# Side-chain preferences of a helical minibinder against Hydrogenibacillus MinC

A lone histidine marked the edge of the binding site on the probable septum site-determining protein MinC from Hydrogenibacillus. Beside it lay strands bearing phenylalanines and aliphatic side chains, with helices on either side. All structures and binding effects described here were inferred by computation, and none was observed experimentally.

Target sequence: MAARAPRLHIKGTRDGLVFYFDPNASVEELLVALEERLTEGIDRLAERGGPTPVILHFGTRFVPEEVLAAILEAFRSRPALVVREVVRDVYRKDEVEQMLRRARMRTEVGIIRSGELVESEGDILILGDVNPGGVVRAGGNIFVFGQLAGVAHAGCGGRSRLIVAHDFRATHLSIGGVHAEAVPPEHYGRGAFVRLEGEALRFYPIGALRTLDLGAPV

Starting 68-residue minibinder: MSSSSISDIIKMLRLLKEIEALVIALFIVDDAIEEDPENREKYKEIREELREALPRAIEASEEVAKKL

Structure prediction before any mutation:
Amino acid sequence: MAARAPRLHIKGTRDGLVFYFDPNASVEELLVALEERLTEGIDRLAERGGPTPVILHFGTRFVPEEVLAAILEAFRSRPALVVREVVRDVYRKDEVEQMLRRARMRTEVGIIRSGELVESEGDILILGDVNPGGVVRAGGNIFVFGQLAGVAHAGCGGRSRLIVAHDFRATHLSIGGVHAEAVPPEHYGRGAFVRLEGEALRFYPIGALRTLDLGAPV
Amino acid sequence: MSSSSISDIIKMLRLLKEIEALVIALFIVDDAIEEDPENREKYKEIREELREALPRAIEASEEVAKKL
Repeated sequence: MAARAPRLHIKGTRDGLVFYFDPNASVEELLVALEERLTEGIDRLAERGGPTPVILHFGTRFVPEEVLAAILEAFRSRPALVVREVVRDVYRKDEVEQMLRRARMRTEVGIIRSGELVESEGDILILGDVNPGGVVRAGGNIFVFGQLAGVAHAGCGGRSRLIVAHDFRATHLSIGGVHAEAVPPEHYGRGAFVRLEGEALRFYPIGALRTLDLGAPV
Repeated sequence: MSSSSISDIIKMLRLLKEIEALVIALFIVDDAIEEDPENREKYKEIREELREALPRAIEASEEVAKKL
């Protein structure tokens, strides 16, 4: 009940309702929170007749045009609320396009052999092995249902920031530009995963996936 | 731009979370089969359900992506 951190804060003012969008929340978290608040009948807080002015405050978060359009569309179906102003402090181009490209999971079946490169701006799922000399480079997570004996470079674009394998023998690893020098002996040749935690990579046995909170955004 | 774009964006993001969860669950179930022999057959049944669900979720996400 009290443990949920708000991703969207709504404040009543003389000028109407101000929606503060948490700059650290994911786009998905913000859109879900908005839908919940609008479905819960937030307009009941407006005691005046006629439409209540709404100010959207994005703070330091860049909001791509497609996301802003989707947010504005959610208000259009609710005539009791009228968006009068959008306040934004930072511009970044094409963030929605990057998000959509990172949304795709690339799946490969078979062996990634020496000299081969598998690349994706999103997650990569290998149903098979990555042999020595094979390289997998993802903008998100890397999942190997088999032996990971080559090189794996994962990104920060995935929610979980992981490299996971049934048999972990990789020669070089990185997540988001943070490198691991070697697979620790207790994990070598075994099921394991690596997670980017803060600015360091940490290795875990596969069983630890049960207890790890993988949904928290950074 | 579609008039249902916020709904499609939410659906896409939920499917991606579901796909990640299914992949992680498969790793967990594979480990449980080795580590908990008393419940091995139950875990094998769950594994088959996950193996059926994952391709469907991936296909669904690709269909939604075409709308975006």

A script chose the mutations, and each variant was built from and compared with the working design, the best sequence up to that point. Mutations always refer to the binder.

## The first helix against the target's strands

Variant 1 combined V23E, L26F and D31E in the binder's first helix. V23 had rested against target M105, L125, F143 and F145, L26 against target F145, and D31 against target I206. The variant was a far poorer predicted binder and was discarded. It could not be placed reliably on the target. A carboxylate among the nonpolar neighbours of position 23 was a plausible cause, since burying charge is costly, but the bulkier ring at position 26 may also have contributed.

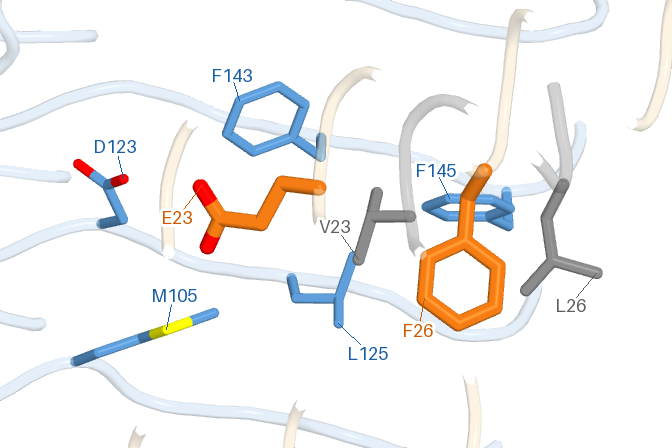
V23E and L26F near target M105, L125, F143 and F145, with old side chains in gray, new ones in orange and target residues in blue. The close-ups each come from a single predicted structure, whose polar contacts are dashed; a bond that most other predictions lack is treated as absent in the text.

Variant 2 carried I24T, F27E and L68M. I24 had touched target L214, and the terminal L68 target L100, while F27 had nestled among target F143, V144, F145, V164, A165, H166, I206 and L209. The predicted effect was strongly negative, and the starting design was retained. No dependable binding mode emerged. Replacing an aromatic ring with an acid in a largely hydrophobic pocket was the likeliest problem, although the three mutations were not separated.

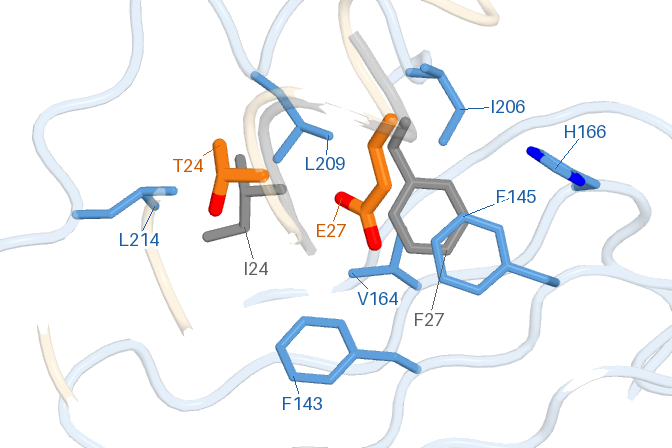
F27E and I24T, with the variant superimposed on the earlier design's pose, near target F143, F145, V164, H166 and L214.

Variant 3 isolated D31E, lengthening the aspartate that lay against target I206. The mutation was predicted to be tolerated, without benefit, and was not kept. The glutamate still leaned on I206, which suggested that the trouble in variant 1 had come from position 23, position 26 or both.

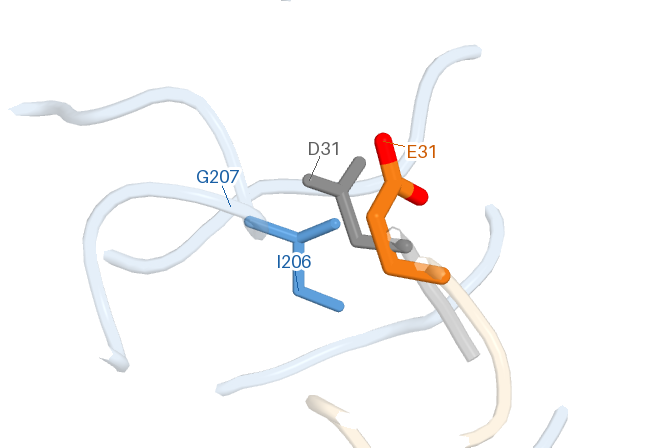
D31E beside target I206 and G207.

Variant 4 introduced V23I, adding a carbon to the valine that met target M105, L125, F143 and F145. It outperformed the starting sequence in silico and became the working design. The binder shifted, and I23 stayed against M105, F143 and F145 while leaving L125. Binder I6 now reached target D89 and binder I9 target M99, although binder K17 came near the like-charged target R159. Isoleucine may have filled the nonpolar surface better, but that could not be distinguished from the effect of the shift.

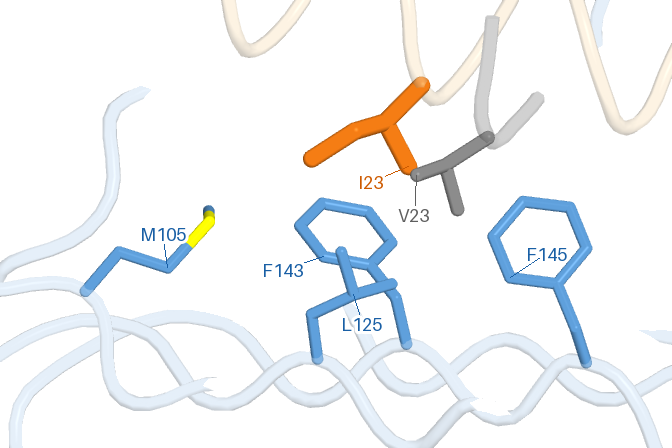
V23I among target M105, L125, F143 and F145.

## The pocket, its rim and the binder's N terminus

In variant 5, D31Q removed the charge from a residue that, in the working design, both touched target I206 and formed a salt bridge with target R210. Predicted binding was essentially unchanged, so aspartate stayed. Glutamine preserved the I206 contact without the salt bridge, implying that this ion pair contributed little.

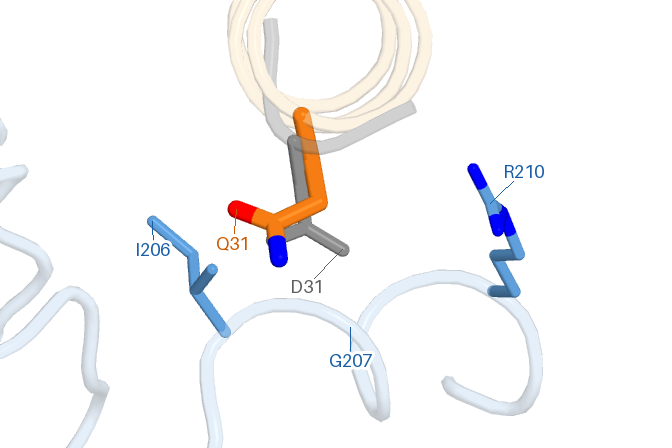
D31Q near target I206, G207 and R210.

Variant 6 placed S2W in the binder's N-terminal loop, where serine had made no lasting contact with the target. The predicted effect was neutral, and the mutation was not adopted. Tryptophan lay against target K93, while binder I9 lost target M99. The changes may have cancelled, or a contact from a presumably mobile terminus may have been worth little.

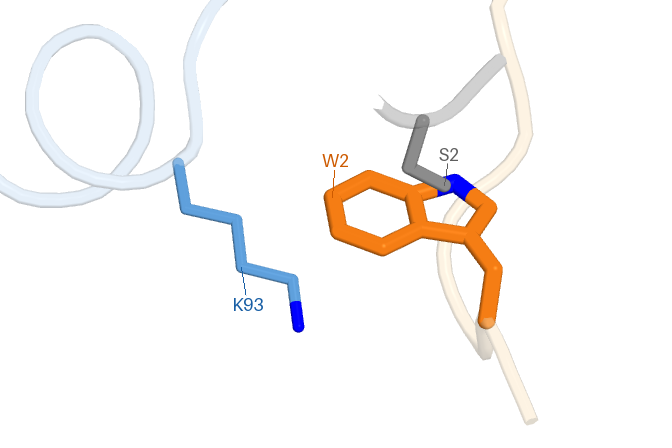
S2W near target K93, with the old binder superimposed on the new pose.

Variant 7 contained D30E. The aspartate had both hydrogen-bonded to target H166 and rested against it. The mutation was predicted to weaken binding and was dropped. Glutamate kept the hydrogen bond but not the close packing. Elsewhere, binder I23 gained target L125, and binder E20 lost a hydrogen bond to target N141. Since the charge was the same, the shorter side chain probably suited the distance to the histidine better.

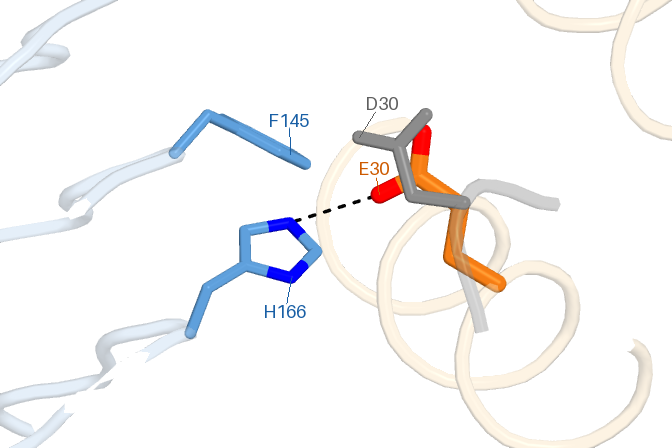
D30E beside target F145 and H166.

Variant 8 made the single mutation F27T, removing the ring enclosed by target F143, V144, F145, V164, A165, H166, I206 and L209. This was predicted to be severely damaging, and the working design stood. The modelling gave no trustworthy arrangement of the complex. Threonine is small and partly polar, so it probably left the pocket unfilled. Losing the ring was thus costly even when no charge was introduced.

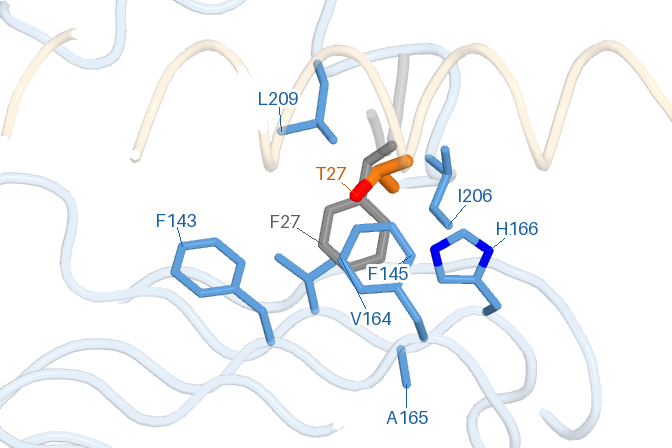
F27T among target F143, F145, V164, A165, H166, I206 and L209.

## Contacts with the target's flanking helices and loops

Variant 9 introduced M12L at a methionine that lay against M99 and A103 on one of the target's helices. It was a better predicted binder and became the working design, now carrying V23I and M12L. Leucine touched only M99, and the neighbouring binder L13 gained target V218. The contacts did not clearly explain the gain, although leucine is less flexible than methionine and may cost less to fix in place.

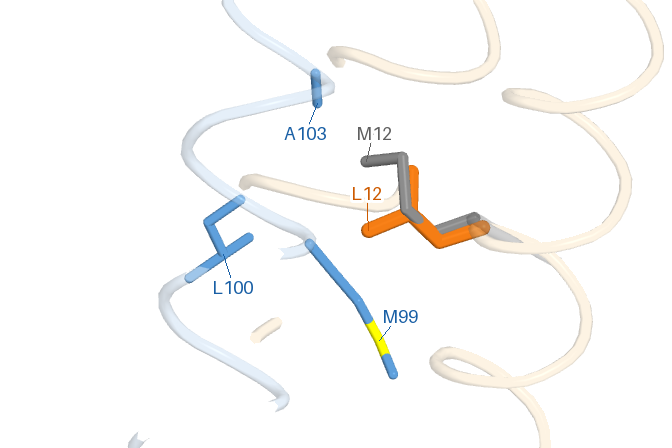
M12L against target M99, L100 and A103.

In variant 10, I28L altered the branching of a residue that touched target L209 and R210. The variant performed about as well as the working design in silico and was set aside. Leucine held both contacts and added target G207, and binder M1 reached target V96. However, binder I6 left target D89, and the salt bridge from binder D31 to target R210 disappeared. Either aliphatic shape appeared to suit this surface.

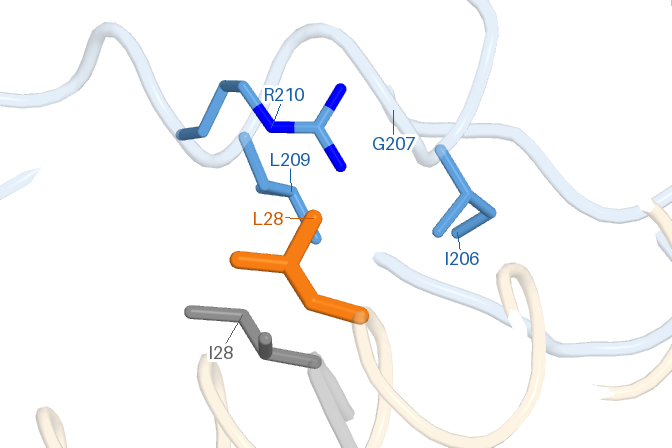
I28L beside target I206, G207, L209 and R210.

Variant 11 carried I10F, enlarging an isoleucine that only grazed target V87 and Y91. It underperformed in silico and was not carried forward. The new ring settled against Y91, and binder M1 met target V96, but binder I9, L12 and L13 lost target Y91, M99 and V218, respectively. In this background, the phenylalanine seemed to make its contact at the expense of its neighbours.

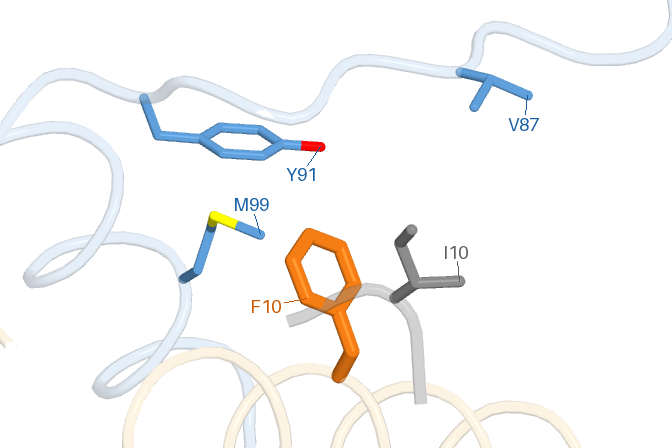
I10F near target V87, Y91 and M99.

## The charged patch and the binder's second helix

Variant 12 reversed a charge with K17D, at a lysine that lay against target V218. The mutation was predicted to be tolerated but no more, and lysine was retained. Aspartate formed salt bridges with target R102 and R159 and also rested against the latter. Binder I9, I10 and L13 gained target L100, Y91 and R102, respectively, while binder I6, I9 and L12 lost target D89, Y91 and M99. The cost of stripping water from the charges, or the rearranged packing, may have offset the new ion pairs.

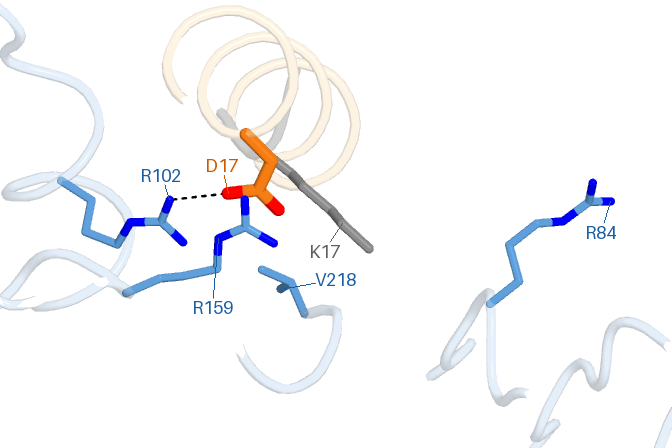
K17D with target R84, R102, R159 and V218.

Variant 13 combined I10F, E20R and S61H. I10 had skimmed target V87 and Y91, and S61, in the second helix, had lacked a persistent partner on the target. E20 had hydrogen-bonded to target N141 and S160 and paired with target R159, but it had also sat close to the negatively charged target D123. The combination was predicted to strengthen binding, and all three mutations entered the working design.

R20 formed a salt bridge with target D123, and F10 lay against target Y91 and M99. H61 hydrogen-bonded to the backbone of target A103 and leaned on target R104 and M105. Binder I9, L13 and L16 gained target L100, A103 and M105, respectively, while binder I6, I9 and L12 lost the same contacts as in variant 12. Because I10F alone had been unfavourable, the benefit plausibly came from turning repulsion into attraction at D123, from engaging the second helix, or from the mutations acting together. No single one could be credited.

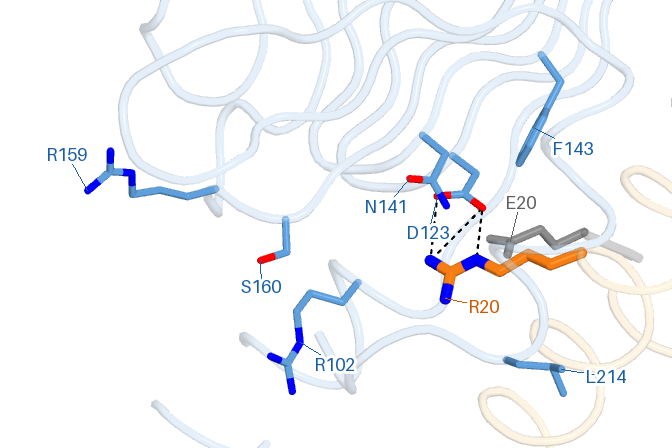
E20R among target R102, D123, N141, F143, R159 and S160.

## The pocket and the packing along both helices

Variant 14 applied F27T to the new working design, in which the ring contacted target F143, V144, F145, V164, A165, H166 and L209. The predicted effect was negative, though less drastic than in variant 8, and phenylalanine remained. Threonine hydrogen-bonded to target H166 and touched target I206 and L209, but no longer reached the strands. Binder D30 lost its own hydrogen bond to H166 and merely lay against it. The contacts acquired since variant 8 may have held the binder in place, yet a polar contact apparently could not substitute for filling the pocket.

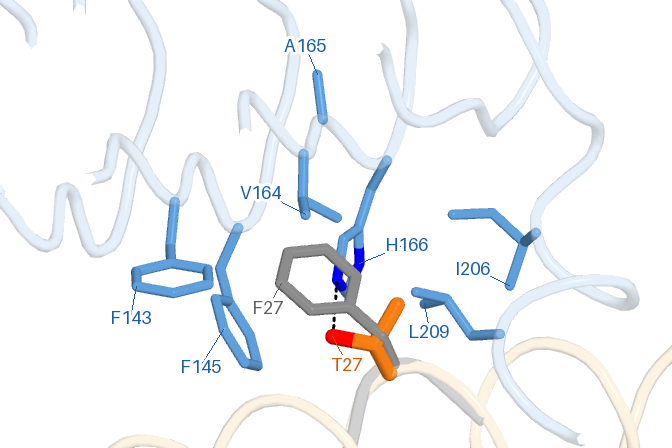
F27T with target F143, F145, V164, H166, I206 and L209.

Variant 15 brought together L12V, D30G and L54K. By then L12 rested on target A103, D30 hydrogen-bonded to target H166, and L54 in the second helix brushed target L125. The result was a poorer predicted binder, which was discarded. Valine met target L100 instead, glycine made no stable contact, and lysine only grazed target L125 and L127. Binder I9 moved from target M99 to V96 and binder I23 regained target M105, while binder L13 and H61 lost target A103 and R104, respectively. Glycine removed the bond to the histidine, and both glycine and valine favour helices less than the residues they replaced. Any of these changes could have contributed.

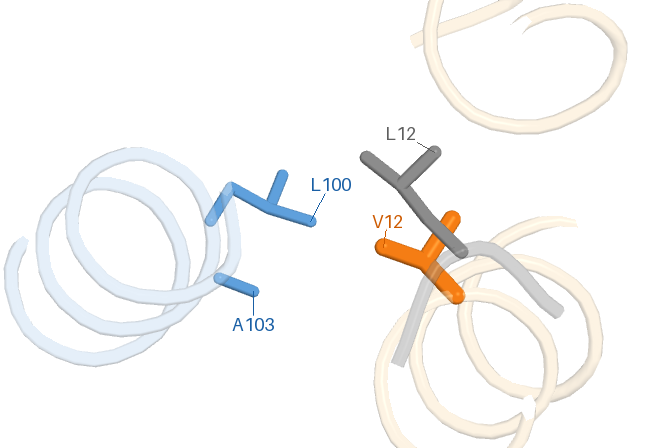
L12V near target L100 and A103.

## The polar margins of the interface

Variant 16 introduced R14Q at an arginine with no sustained target contact. Predicted binding was much the same, and the working design was left alone. Glutamine did not engage the target either, so the charge at this position seemed dispensable.

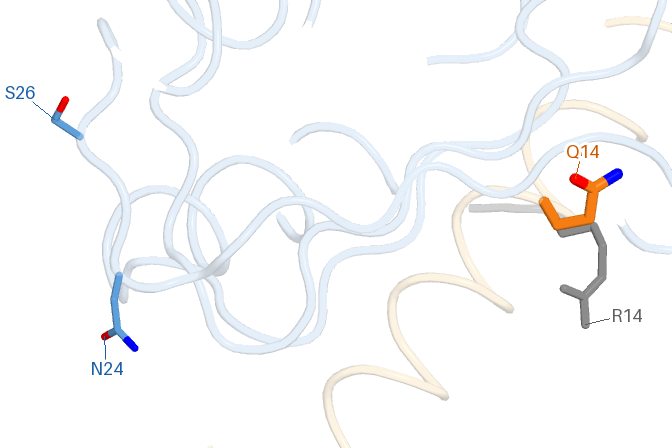
R14Q with target N24 and S26.

In variant 17, R14K replaced the same unengaged arginine while preserving its positive charge. The variant roughly matched the working design in silico and was not adopted. Lysine found no regular partner, and a new contact between binder I58 and target M105 brought no evident advantage. Both substitutions were consistent with position 14 lying outside the interface.

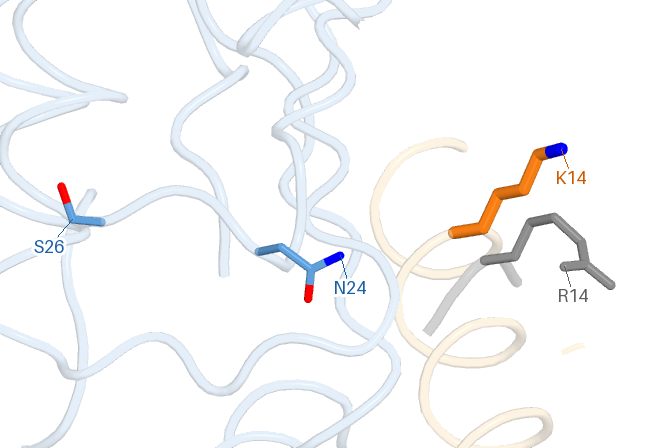
R14K with target N24 and S26.

Variant 18 revisited D31E in the current background, where the aspartate touched only target I206. The predicted effect was again negligible, and aspartate was kept. Glutamate stayed against I206 and added a hydrogen bond to the backbone of target G207. As with the salt bridge in variant 5, a polar interaction here seemed to count for little, perhaps because water competes well at the rim.

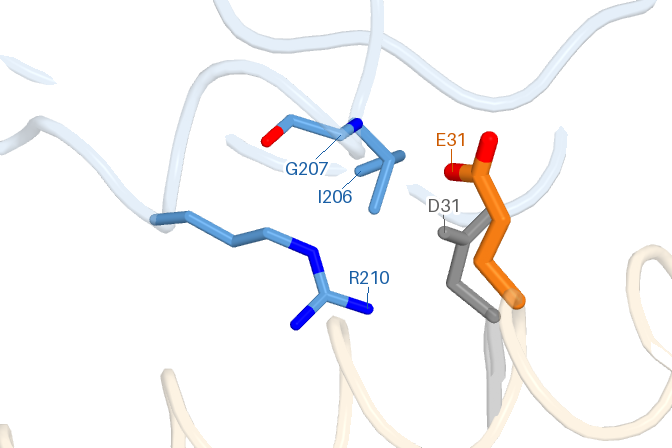
D31E beside target I206, G207 and R210.

## The interface as a whole

The best design overall was variant 13, which carried I10F, M12L, E20R, V23I and S61H. It was a far better predicted binder than the starting design, and its interface was modelled with confidence.

Final sequence: MSSSSISDIFKLLRLLKEIRALIIALFIVDDAIEEDPENREKYKEIREELREALPRAIEAHEEVAKKL

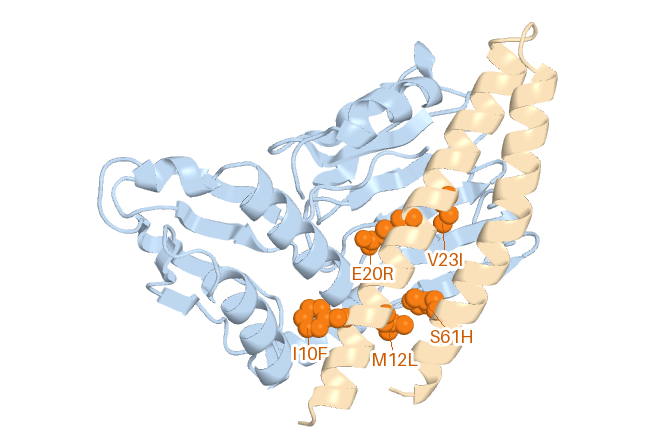
The whole final complex, with the target in pale blue, the binder in pale orange and the side chains that differ from the start as orange spheres.

The predictions favoured a hydrophobic helical face laid across the target's strands. Its anchor was a phenylalanine at binder position 27, in the pocket lined by target F143, F145, V164 and H166. Beside it, isoleucine was preferred to valine at position 23, and aspartate to glutamate at position 30, facing target H166. Binder L26 covered target F145, and I24 and I28 met target L209. Binder I9, L12, L13, L16 and I19 followed the target from M99 to M105, with leucine preferred to methionine at position 12. An arginine at position 20 facing target D123 and a histidine at position 61 reaching the backbone of target A103 were favoured as a set with F10.

The predictions argued against a small or polar residue at position 27 and against introducing F10 alone. Variants with several mutations also cautioned against acids at positions 23 and 27 and glycine at position 30. The mutations tried at positions 2, 14, 17, 28 and 31 left predicted binding about the same, even when they added salt bridges or a hydrogen bond, so a new contact was not in itself a sign of a better design.